# Mutating a minibinder against an HxlR-type helix-turn-helix protein

The target, an HTH hxlR-type domain-containing protein from Gammaproteobacteria: MKWHELGEMNCPIARTLSIFGDRWTLLIIRNAFMKTRRFDDFQKQLGITRHLLTERINRLVEQKIFEKVLYHEAPKRYEYKLTEKGLALYPIIVTMSTWGNIWQNENKQFPELRYLHKNCGQLTSPSLTCDCCKQPIDARQMSPVYVSGEE

The starting binder, 67 residues long: NSFDDDDEDSLDGQMNKLRLKLWQYQLHDARAKESGEKNDEGLTVEQIAAKIEALYRAIYRVYKAMQ

Folding the sequences together gives this model.
């Protein structure tokens, strides 16, 4: 299935994967959350080809996840900053990390990555809850339903 | 105060730098173990492992300072 075909699906997961359904794009976004902003820094950190990085960064700008920002005129130099749309990906990044700590860590061979929540001062293991009753999301207790925008 | 504040000397900035450097050396470690070759800085597998260990300790010190 081609990238643009995924972006046209009624499935919101498929539309999301049309942007970062490869192994590198979420890692580019992860490094942007750590304040990486410059092309050469992304390339050094990730160890990927210039061609691949160019394609992925351009897509992130086209999708308005990154904003390309001029920070020096002579010679012209650009940074790539997360937009509000890009910042909204943070809960996805953290949820993937939490799952990886538990399920992709056989024999606990890797140290856990946890997140300090500055508001309460605690190391958190964030979870998804129902916005109506605050109970944890359980795959056995959910049914997806399409709804109209009017209801 | 905003996400776009770029204070590299803050505890957050220090933590970001350390975590990015840890990623780089972990990638160097994986490649050096596969190839047997030194990394871009001329470090052996043993020297890369020592760098990783030092980075974990530095990350822990910054975390303690944040508390």
């Amino acid at each position: 299935m081609k990238w643009h075909e995924l972006g046209e699906m009624n499935c919101p997961i498929a539309r999301t994967l049309s942007i970062f359904g490869d192994r590198w794009t979420l890692l580019i976004i992860r490094n942007a959350f750590m304040k990486t902003r410059r092309f050469d820094d992304f390339q050094k950190q990730l160890g990927i080809t210039r061609h691949l990085l160019t394609e992925r960064i351009n897509r992130l700008v086209e999708q308005k996840i990154f904003e390309k920002v001029l920070y020096h005129e002579a010679p012209k130099r650009y940074e790539y900053k997360l937009t509000e749309k890009g910042l909204a990906l943070y809960p996805i990044i953290v949820t993937m990390s939490t799952w990886g700590n538990i399920w992709q860590n056989e024999n606990k061979q890797f140290p856990e990555l946890r997140y300090l929540h500055k508001n309460c001062g605690q190391l958190t293991s964030p979870s998804l809850t129902c916005d109506c009753c605050k109970q944890p999301i359980d795959a056995r207790q959910m049914s997806p339903v399409y709804v109209s925008g009017e209801e | 105060n905003s996400f776009d504040d770029d204070d590299e000397d803050s505890l957050d900035g220090q933590m970001n730098k350390l975590r990015l450097k840890l990623w780089q050396y972990q990638l160097h470690d994986a490649r050096a173990k596969e190839s047997g070759e030194k990394n871009d800085e001329g470090l052996t597998v043993e020297q890369i492992a020592a760098k990783i260990e030092a980075l974990y300790r530095a990350i822990y010190r910054v975390y303690k300072a944040m508390q």

The binder's N-terminal loop lies by target Phe33, Lys35, Arg37 and Leu82. Its first helix runs past target Arg30, Met34 and Gln45, and its second meets target Pro111, Leu116 and Leu123. All structures and binding effects here are computed, not measured. Each mutant is made from and compared with the parent, the best design so far.

## 1. R19I and W23D

Binder Arg19 rests on target Met34, near the like charge of Arg30. Binder Trp23 contacts target Leu27, Arg30 and Leu46 and hydrogen-bonds to the Gln45 backbone. Note that the pair is expected to leave the complex about as stable. Ile19 keeps the Met34 contact, and Asp23 forms a salt bridge with Arg30, so better charge matching may offset the lost ring. The parent stays.

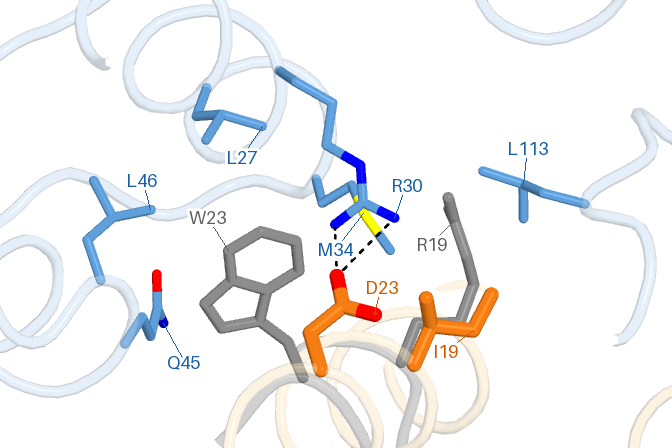
W23D and R19I near target Arg30, Met34 and Gln45, with old side chains gray, new ones orange and target residues blue. The close-ups each come from a single predicted structure, whose polar contacts are dashed; the text follows the consensus of the predictions, so the two can differ.

## 2. L20T and L27F

Binder Leu20 sits against target Asn31, Met34 and Gln45, while binder Leu27 only grazes target Gln45, Leu46 and Gly47. With both mutations, the complex is predicted to be less stable. No reliable bound arrangement emerges, so the cause is unclear, though threonine offers less nonpolar surface than leucine.

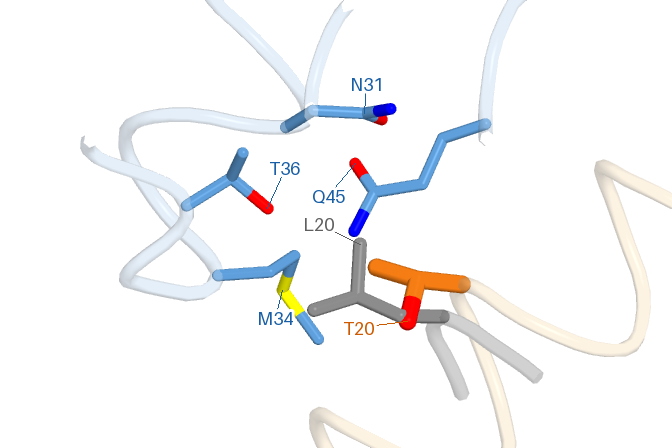
L20T beside target Asn31, Met34 and Gln45.

## 3. D4Y

Binder Asp4, in the N-terminal loop, hydrogen-bonds through its backbone to target Arg37. The D4Y form is predicted to grip the target more tightly. Tyr4 lies against target Lys35, Arg37, Lys81 and Leu82 and hydrogen-bonds to the Leu82 backbone, while binder Asp6 switches its salt bridge from Arg37 to Lys35. The ring probably suits the long nonpolar stems of these basic residues. This mutant becomes the parent.

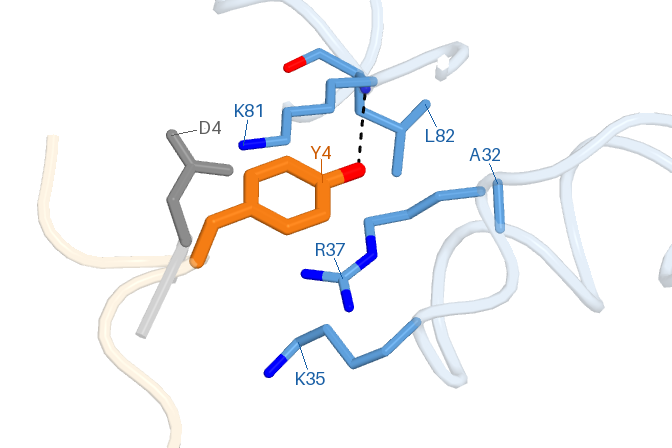
D4Y among target Lys35, Arg37, Lys81 and Leu82.

## 4. Y4D, D9N, W23D and D29Y

Binder Tyr4 occupies the patch around target Lys81, Trp23 touches target Leu27, Gln45 and Leu46, and binder Asp9 and Asp29 have no steady partners. The predicted outcome, relative to the parent, is a loss. Asp23 pairs with target Arg30, Asn9 and Tyr29 find no lasting contact, and Asp4 holds only its backbone bond to Arg37. Undoing D4Y is the likeliest cause.

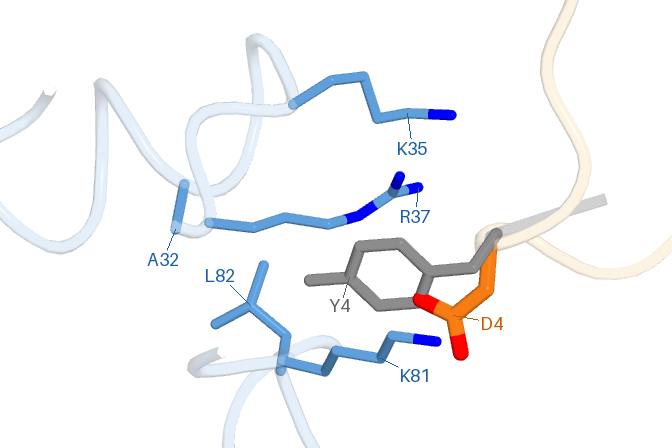
Y4D beside target Lys35, Arg37, Lys81 and Leu82.

## 5. F3Y and R19H

Binder Phe3 nestles against target Phe33, Lys35 and Leu87, with a backbone bond to Lys35. Binder Arg19 still lies on Met34 near Arg30. These mutations are expected to strengthen the complex greatly.

Tyr3 keeps those contacts and adds a hydrogen bond to the Phe33 backbone, while His19 stays on Met34 without the charge conflict. Either or both may explain the gain. Elsewhere, binder Trp23 shifts to target Arg30 and Met34, Gln24 bonds to the target Lys44 backbone, and Glu8 pairs with target Arg37. Both mutations are carried forward.

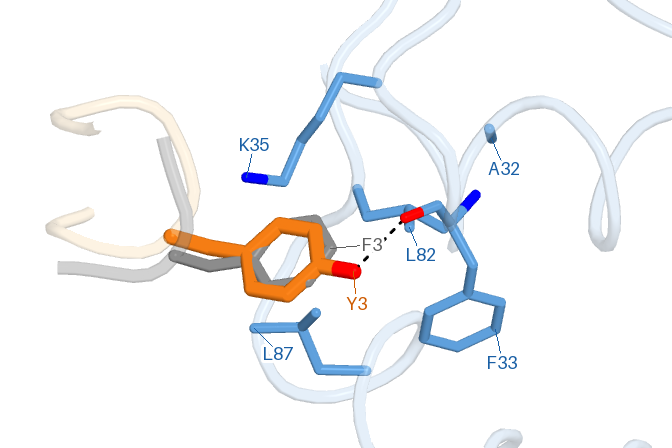
F3Y beside target Phe33, Lys35 and Leu87.

## 6. W23G

Binder Trp23, in the first helix, now covers target Arg30 and Met34. Assuming the binder acquires W23G, the modelled complex will be less stable. Gly23 makes no steady contact, and the binder's Tyr4 and Gln24 lose their links to target Arg37 and Lys44, respectively. Removing the ring may loosen the fit in this parent.

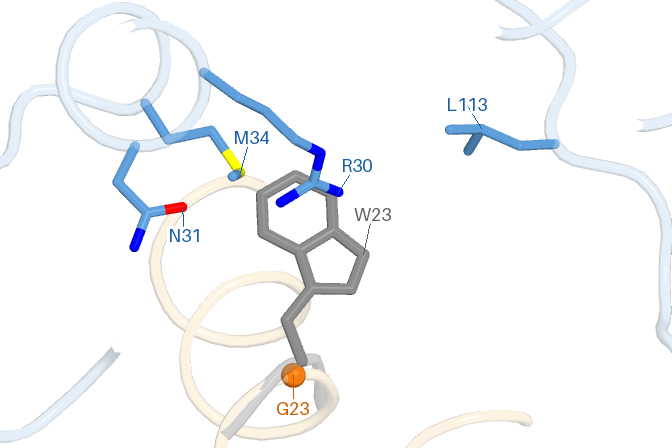
W23G near target Arg30 and Met34.

## 7. Y63L

Binder Tyr63, in the second helix, leans on target Leu123. The Y63L form is predicted to grip much less tightly. Leu63 still reaches Leu123, and binder Gln24 trades its hydrogen bond to target Lys44 for simple contact. These changes hardly explain so large a drop, though a broad ring may fit here better than a branched chain.

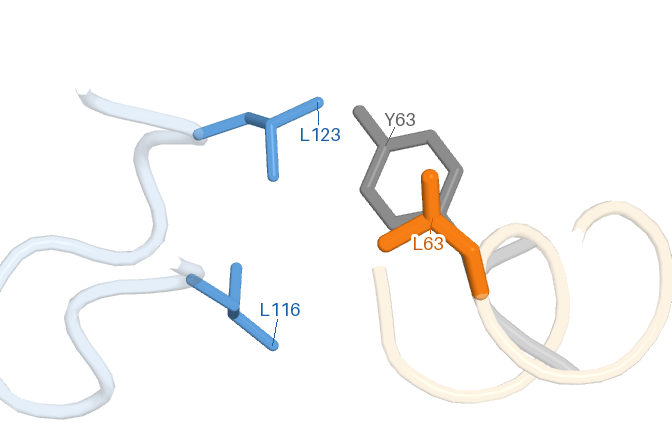
Y63L beside target Leu116 and Leu123.

## 8. K21E and W23G

Binder Lys21 has no steady target partner, whereas Trp23 lies on target Arg30 and Met34. Against the parent, the computed outcome is a loss. Neither Glu21 nor Gly23 holds a contact. W23G alone gives a similar result in this parent, so the charge reversal need not be involved.

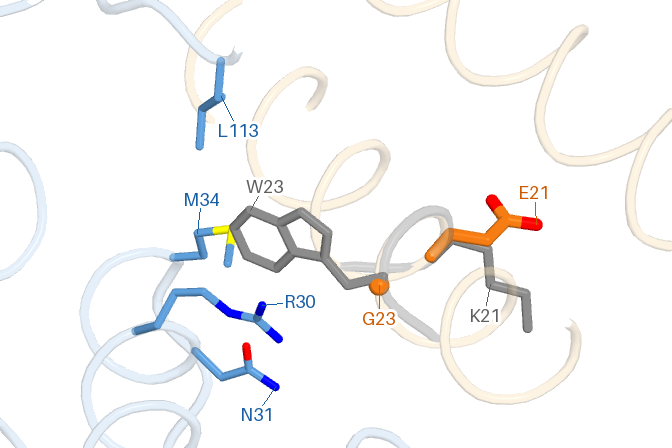
W23G and K21E, with target Arg30, Asn31 and Met34.

## 9. D12E, M15F, L20Y and L27V

In the first helix, Asp12 pairs with target Lys118, Met15 brushes target Met34, Leu20 contacts target Asn31, Met34 and Gln45, and Leu27 meets target Leu46. This set is expected to weaken the complex sharply.

Glu12 adds a salt bridge to target Lys35, Phe15 settles on Met34, Tyr20 bonds to the Met34 backbone but leaves Asn31, and Val27 keeps Leu46. Binder Gln24 loses its bond to target Lys44, and Met66 loses target Leu116. The added bulk may displace the binder, but no single mutation can be blamed.

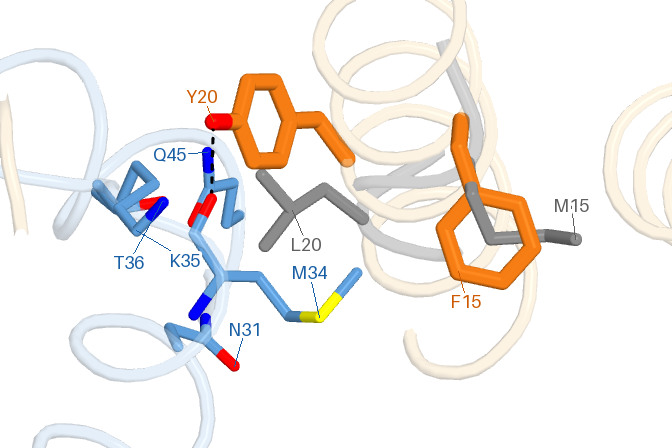
L20Y and M15F around target Asn31, Met34 and Gln45.

## 10. S2D, Q24M, H28Q and D29L

Binder Gln24 bonds to the target Lys44 backbone and touches Gln45. Binder Ser2, His28 and Asp29 have no steady target contacts. With all four mutations, the complex is predicted to be more stable.

Met24 lies along both Lys44 and Gln45, and binder Arg31 gains a bond to the target Leu46 backbone. Methionine's flexible nonpolar chain plausibly suits that surface. The other new residues stay out of steady contact, but indirect contributions remain possible. All four enter the new parent.

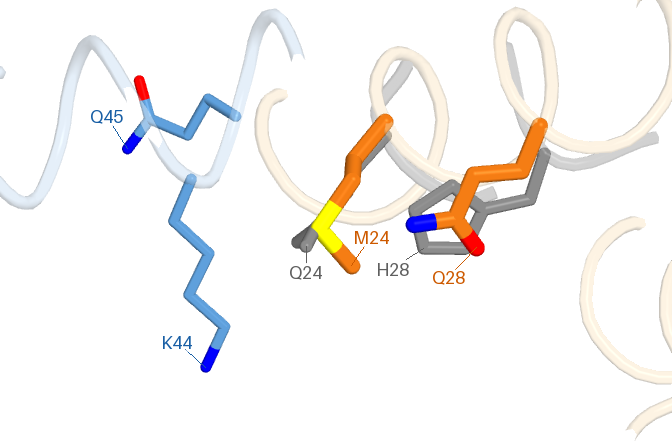
Q24M and H28Q, with target Lys44 and Gln45.

## 11. L20F and Y63I

Binder Leu20 contacts target Asn31, Met34 and Gln45, and Tyr63 contacts target Leu123. This form is predicted to hold the target far less tightly. Both replacements keep those partners, but binder Met24 loses target Lys44 and Gln45, and binder Leu27 loses target Leu46. Phe20 may wedge the helix away, while Ile63 repeats the ring removal seen in Y63L.

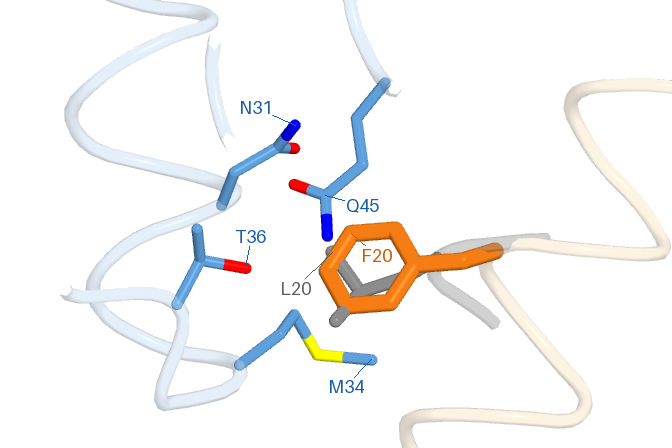
L20F beside target Asn31, Met34 and Gln45.

## 12. Y4M

Binder Tyr4 spans target Lys35, Arg37, Lys81 and Leu82. The predicted outcome for Y4M, compared with the parent, is a loss. Met4 keeps Lys81 and makes a backbone bond to Arg37, but the bond to Leu82 disappears. Binder Asn1 and Tyr3 also lose their bonds to the target Leu82 and Phe33 backbones, suggesting that Tyr4 helps position the whole loop.

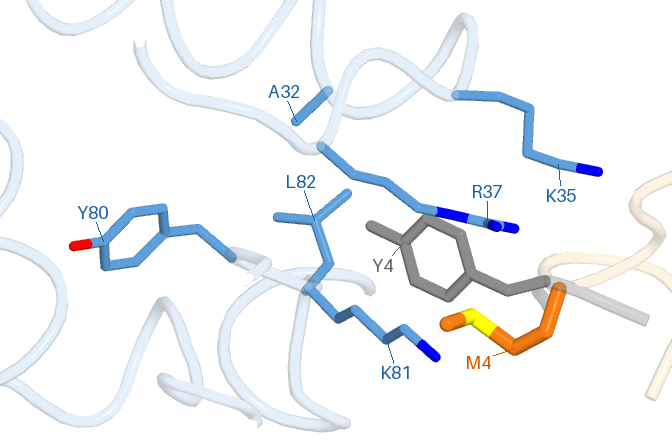
Y4M among target Lys35, Arg37, Lys81 and Leu82.

## 13. Y3F, Y4D, W23G and M24Q

Binder Tyr3 and Tyr4 bond to the target Phe33 and Leu82 backbones, Trp23 covers target Arg30 and Met34, and Met24 lines target Lys44 and Gln45. Together, these mutations are expected to weaken the complex greatly. Phe3 stays seated but lacks the hydroxyl bond, Asp4 and Gly23 make little or no contact, and Gln24 keeps only Gln45. Losses in loop and helix probably add up.

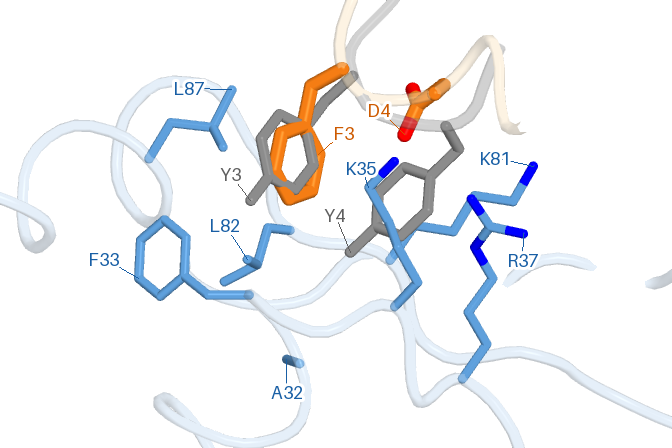
Y3F and Y4D near target Phe33, Lys35, Arg37 and Leu82.

## 14. W23G

Binder Trp23 still rests on target Arg30 and Met34, now in a parent carrying Met24. Assuming the binder acquires W23G, the modelled complex will be about as stable as before. Gly23 merely skims Arg30, yet other contacts survive. Perhaps Met24 or its companion mutations make the ring dispensable, so its value appears to depend on context. The parent keeps Trp23.

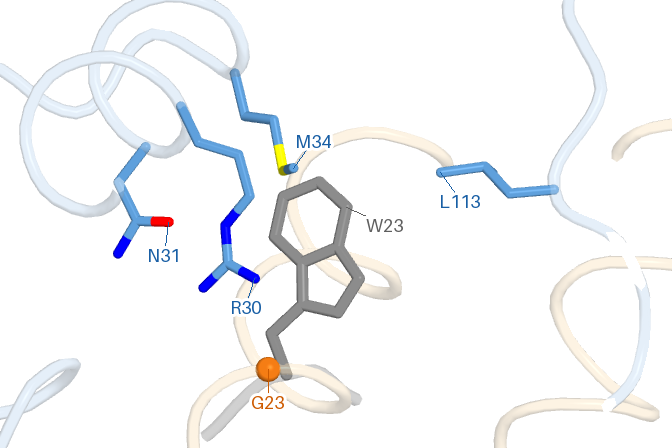
W23G near target Arg30, Asn31 and Met34.

## 15. L20D and R31H

Binder Leu20 lies against target Asn31, Met34 and Gln45, and binder Arg31 bonds to the target Leu46 and Gly47 backbones. This form is predicted to grip far more weakly. Its placement on the target is too uncertain to read contacts from. Burying a charge beside Met34 could be costly, as could shortening Arg31.

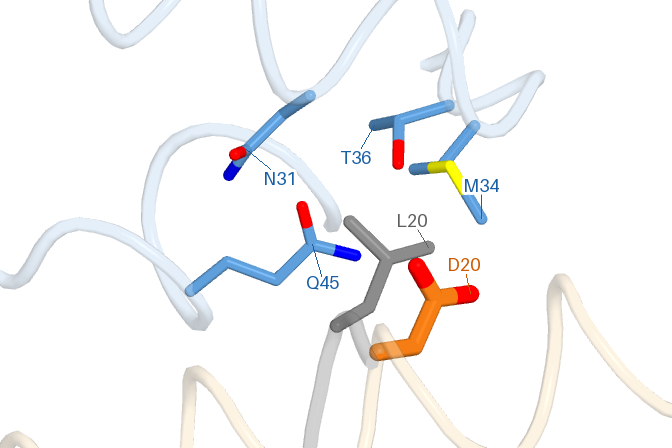
L20D beside target Asn31, Met34 and Gln45.

## 16. Y4D and Y56Q

Binder Tyr4 fills its patch by target Lys81 and Leu82, and Tyr56, in the second helix, rests on target Pro111. The computed outcome relative to the parent is a loss. Asp4 falls back on the Arg37 backbone bond, Gln56 scarcely reaches Pro111, and binder Asp6 loses its salt bridge with target Lys35. Aromatic rings often stack well on proline, but Y4D alone could explain the result.

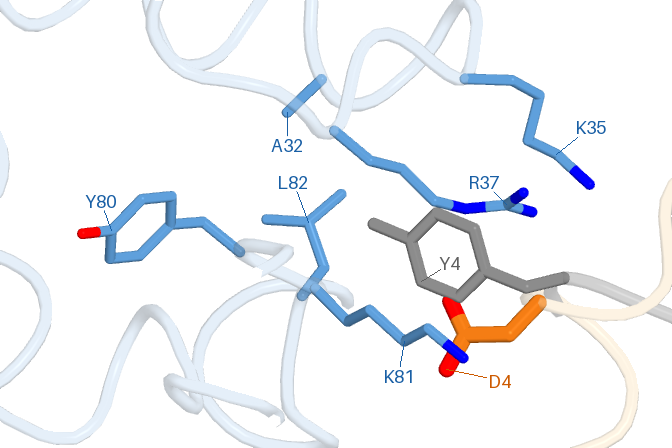
Y4D near target Lys35, Arg37, Lys81 and Leu82.

## 17. D6K, D12E, L20Q and L27W

Binder Asp6 and Asp12 pair with target Lys35 and Lys118, respectively. Binder Leu20 contacts target Asn31, Met34 and Gln45, and Leu27 touches target Leu46. This combination is expected to weaken the complex.

Lys6 forfeits the salt bridge, though Glu12 reaches both lysines. Gln20 bonds to the Met34 backbone but stops packing against Asn31 and Met34, and Trp27 adds contacts with target Lys44 and Gly47. The new bonds apparently fail to repay the lost packing and reversed charge, whose effects cannot be separated.

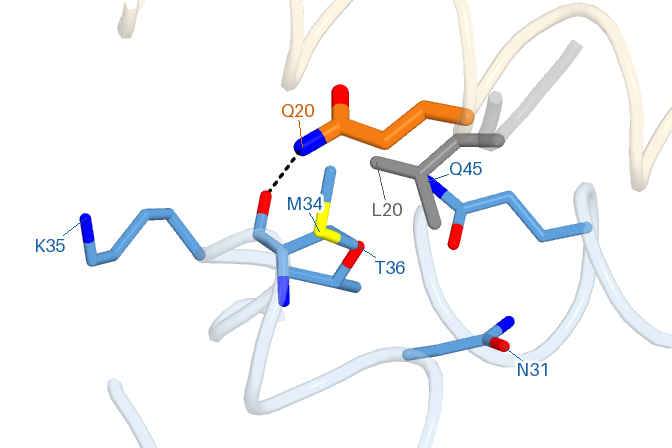
L20Q beside target Asn31, Met34 and Gln45.

## 18. Y4K

Binder Tyr4 lies among target Lys35, Arg37 and Lys81, bonded to the Leu82 backbone. With Y4K, the complex is predicted to be less stable. Lys4 only brushes Arg37, binder Tyr3 leaves target Phe33, and Asn1 loses its bond to Leu82. Besides lacking the ring, lysine is probably repelled by this basic patch.

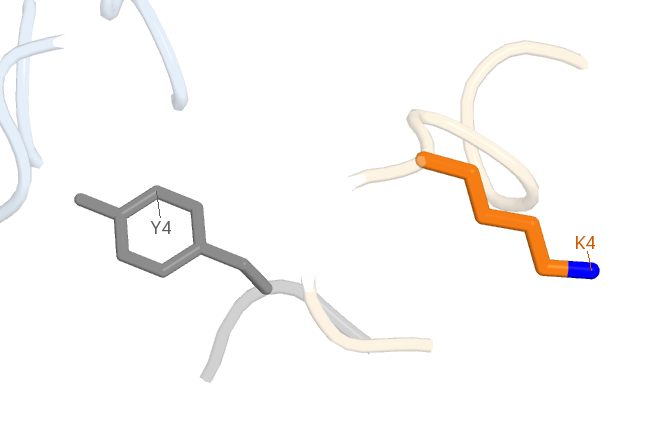
Y4K, with the old binder laid onto the new pose and no target residue close enough to draw.

## 19. D6E and L20M

Binder Asp6 pairs with target Lys35, and Leu20 sits against target Asn31, Met34 and Gln45. This form is predicted to grip the target less tightly. Glu6 and Met20 keep the same partners, so the contacts do not explain the loss. Longer, more flexible side chains may cost more to hold in place.

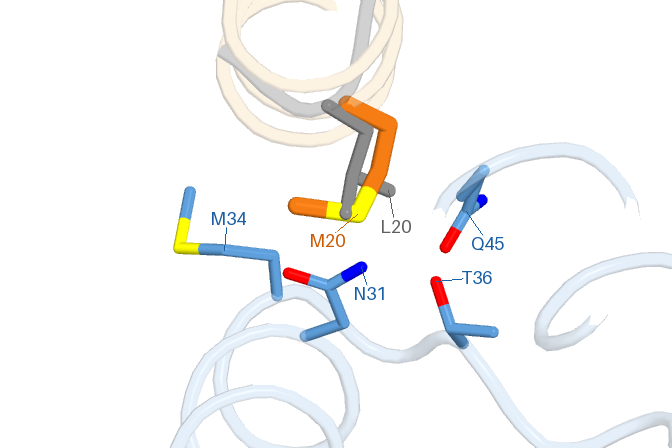
L20M beside target Asn31, Met34 and Gln45.

## What this target wants from a binder

The best design is mutant 10, which carries S2D, F3Y, D4Y, R19H, Q24M, H28Q and D29L. It is predicted to bind far better than the start, with a confidently modelled interface.

Its sequence: NDYYDDDEDSLDGQMNKLHLKLWMYQLQLARAKESGEKNDEGLTVEQIAAKIEALYRAIYRVYKAMQ

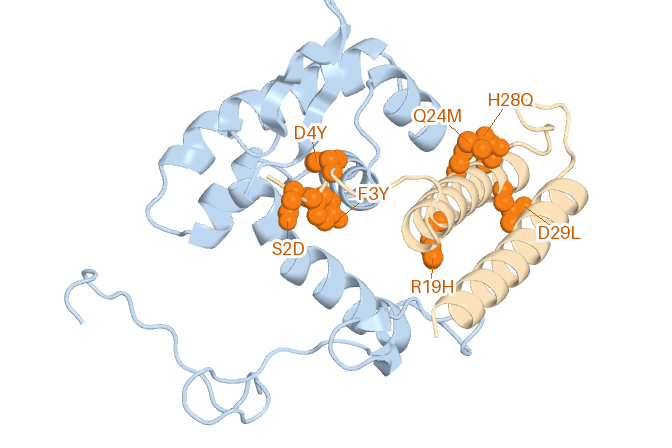
The final complex, with the target pale blue, the binder pale orange and side chains that differ from the start as orange spheres.

In the binder's loop, the predictions favor tyrosines that combine packing with hydrogen bonds to the target backbone. Tyr4 has the clearest support, outperforming aspartate, methionine and lysine. Tyr3 is favored together with His19, which avoids a like charge beside target Arg30. Binder Asp6 and Asp12 complement target Lys35 and Lys118, though neither is tested alone.

Along the first helix, the predictions favor Leu20 against target Met34, Met24 along target Lys44 and Gln45, and Arg31 reaching the target backbone at Leu46 and Gly47. Every mutant replacing Leu20 fares worse, although each carries other mutations too. Trp23 helps in one parent and appears dispensable in another.

On the second helix, they favor Tyr63 against target Leu123 and, less certainly, Tyr56 on target Pro111. They argue against losing the ring at binder position 4 or 63, pointing positive charge at the target's basic patch, and trading the fit of Leu20 for extra bulk or polarity.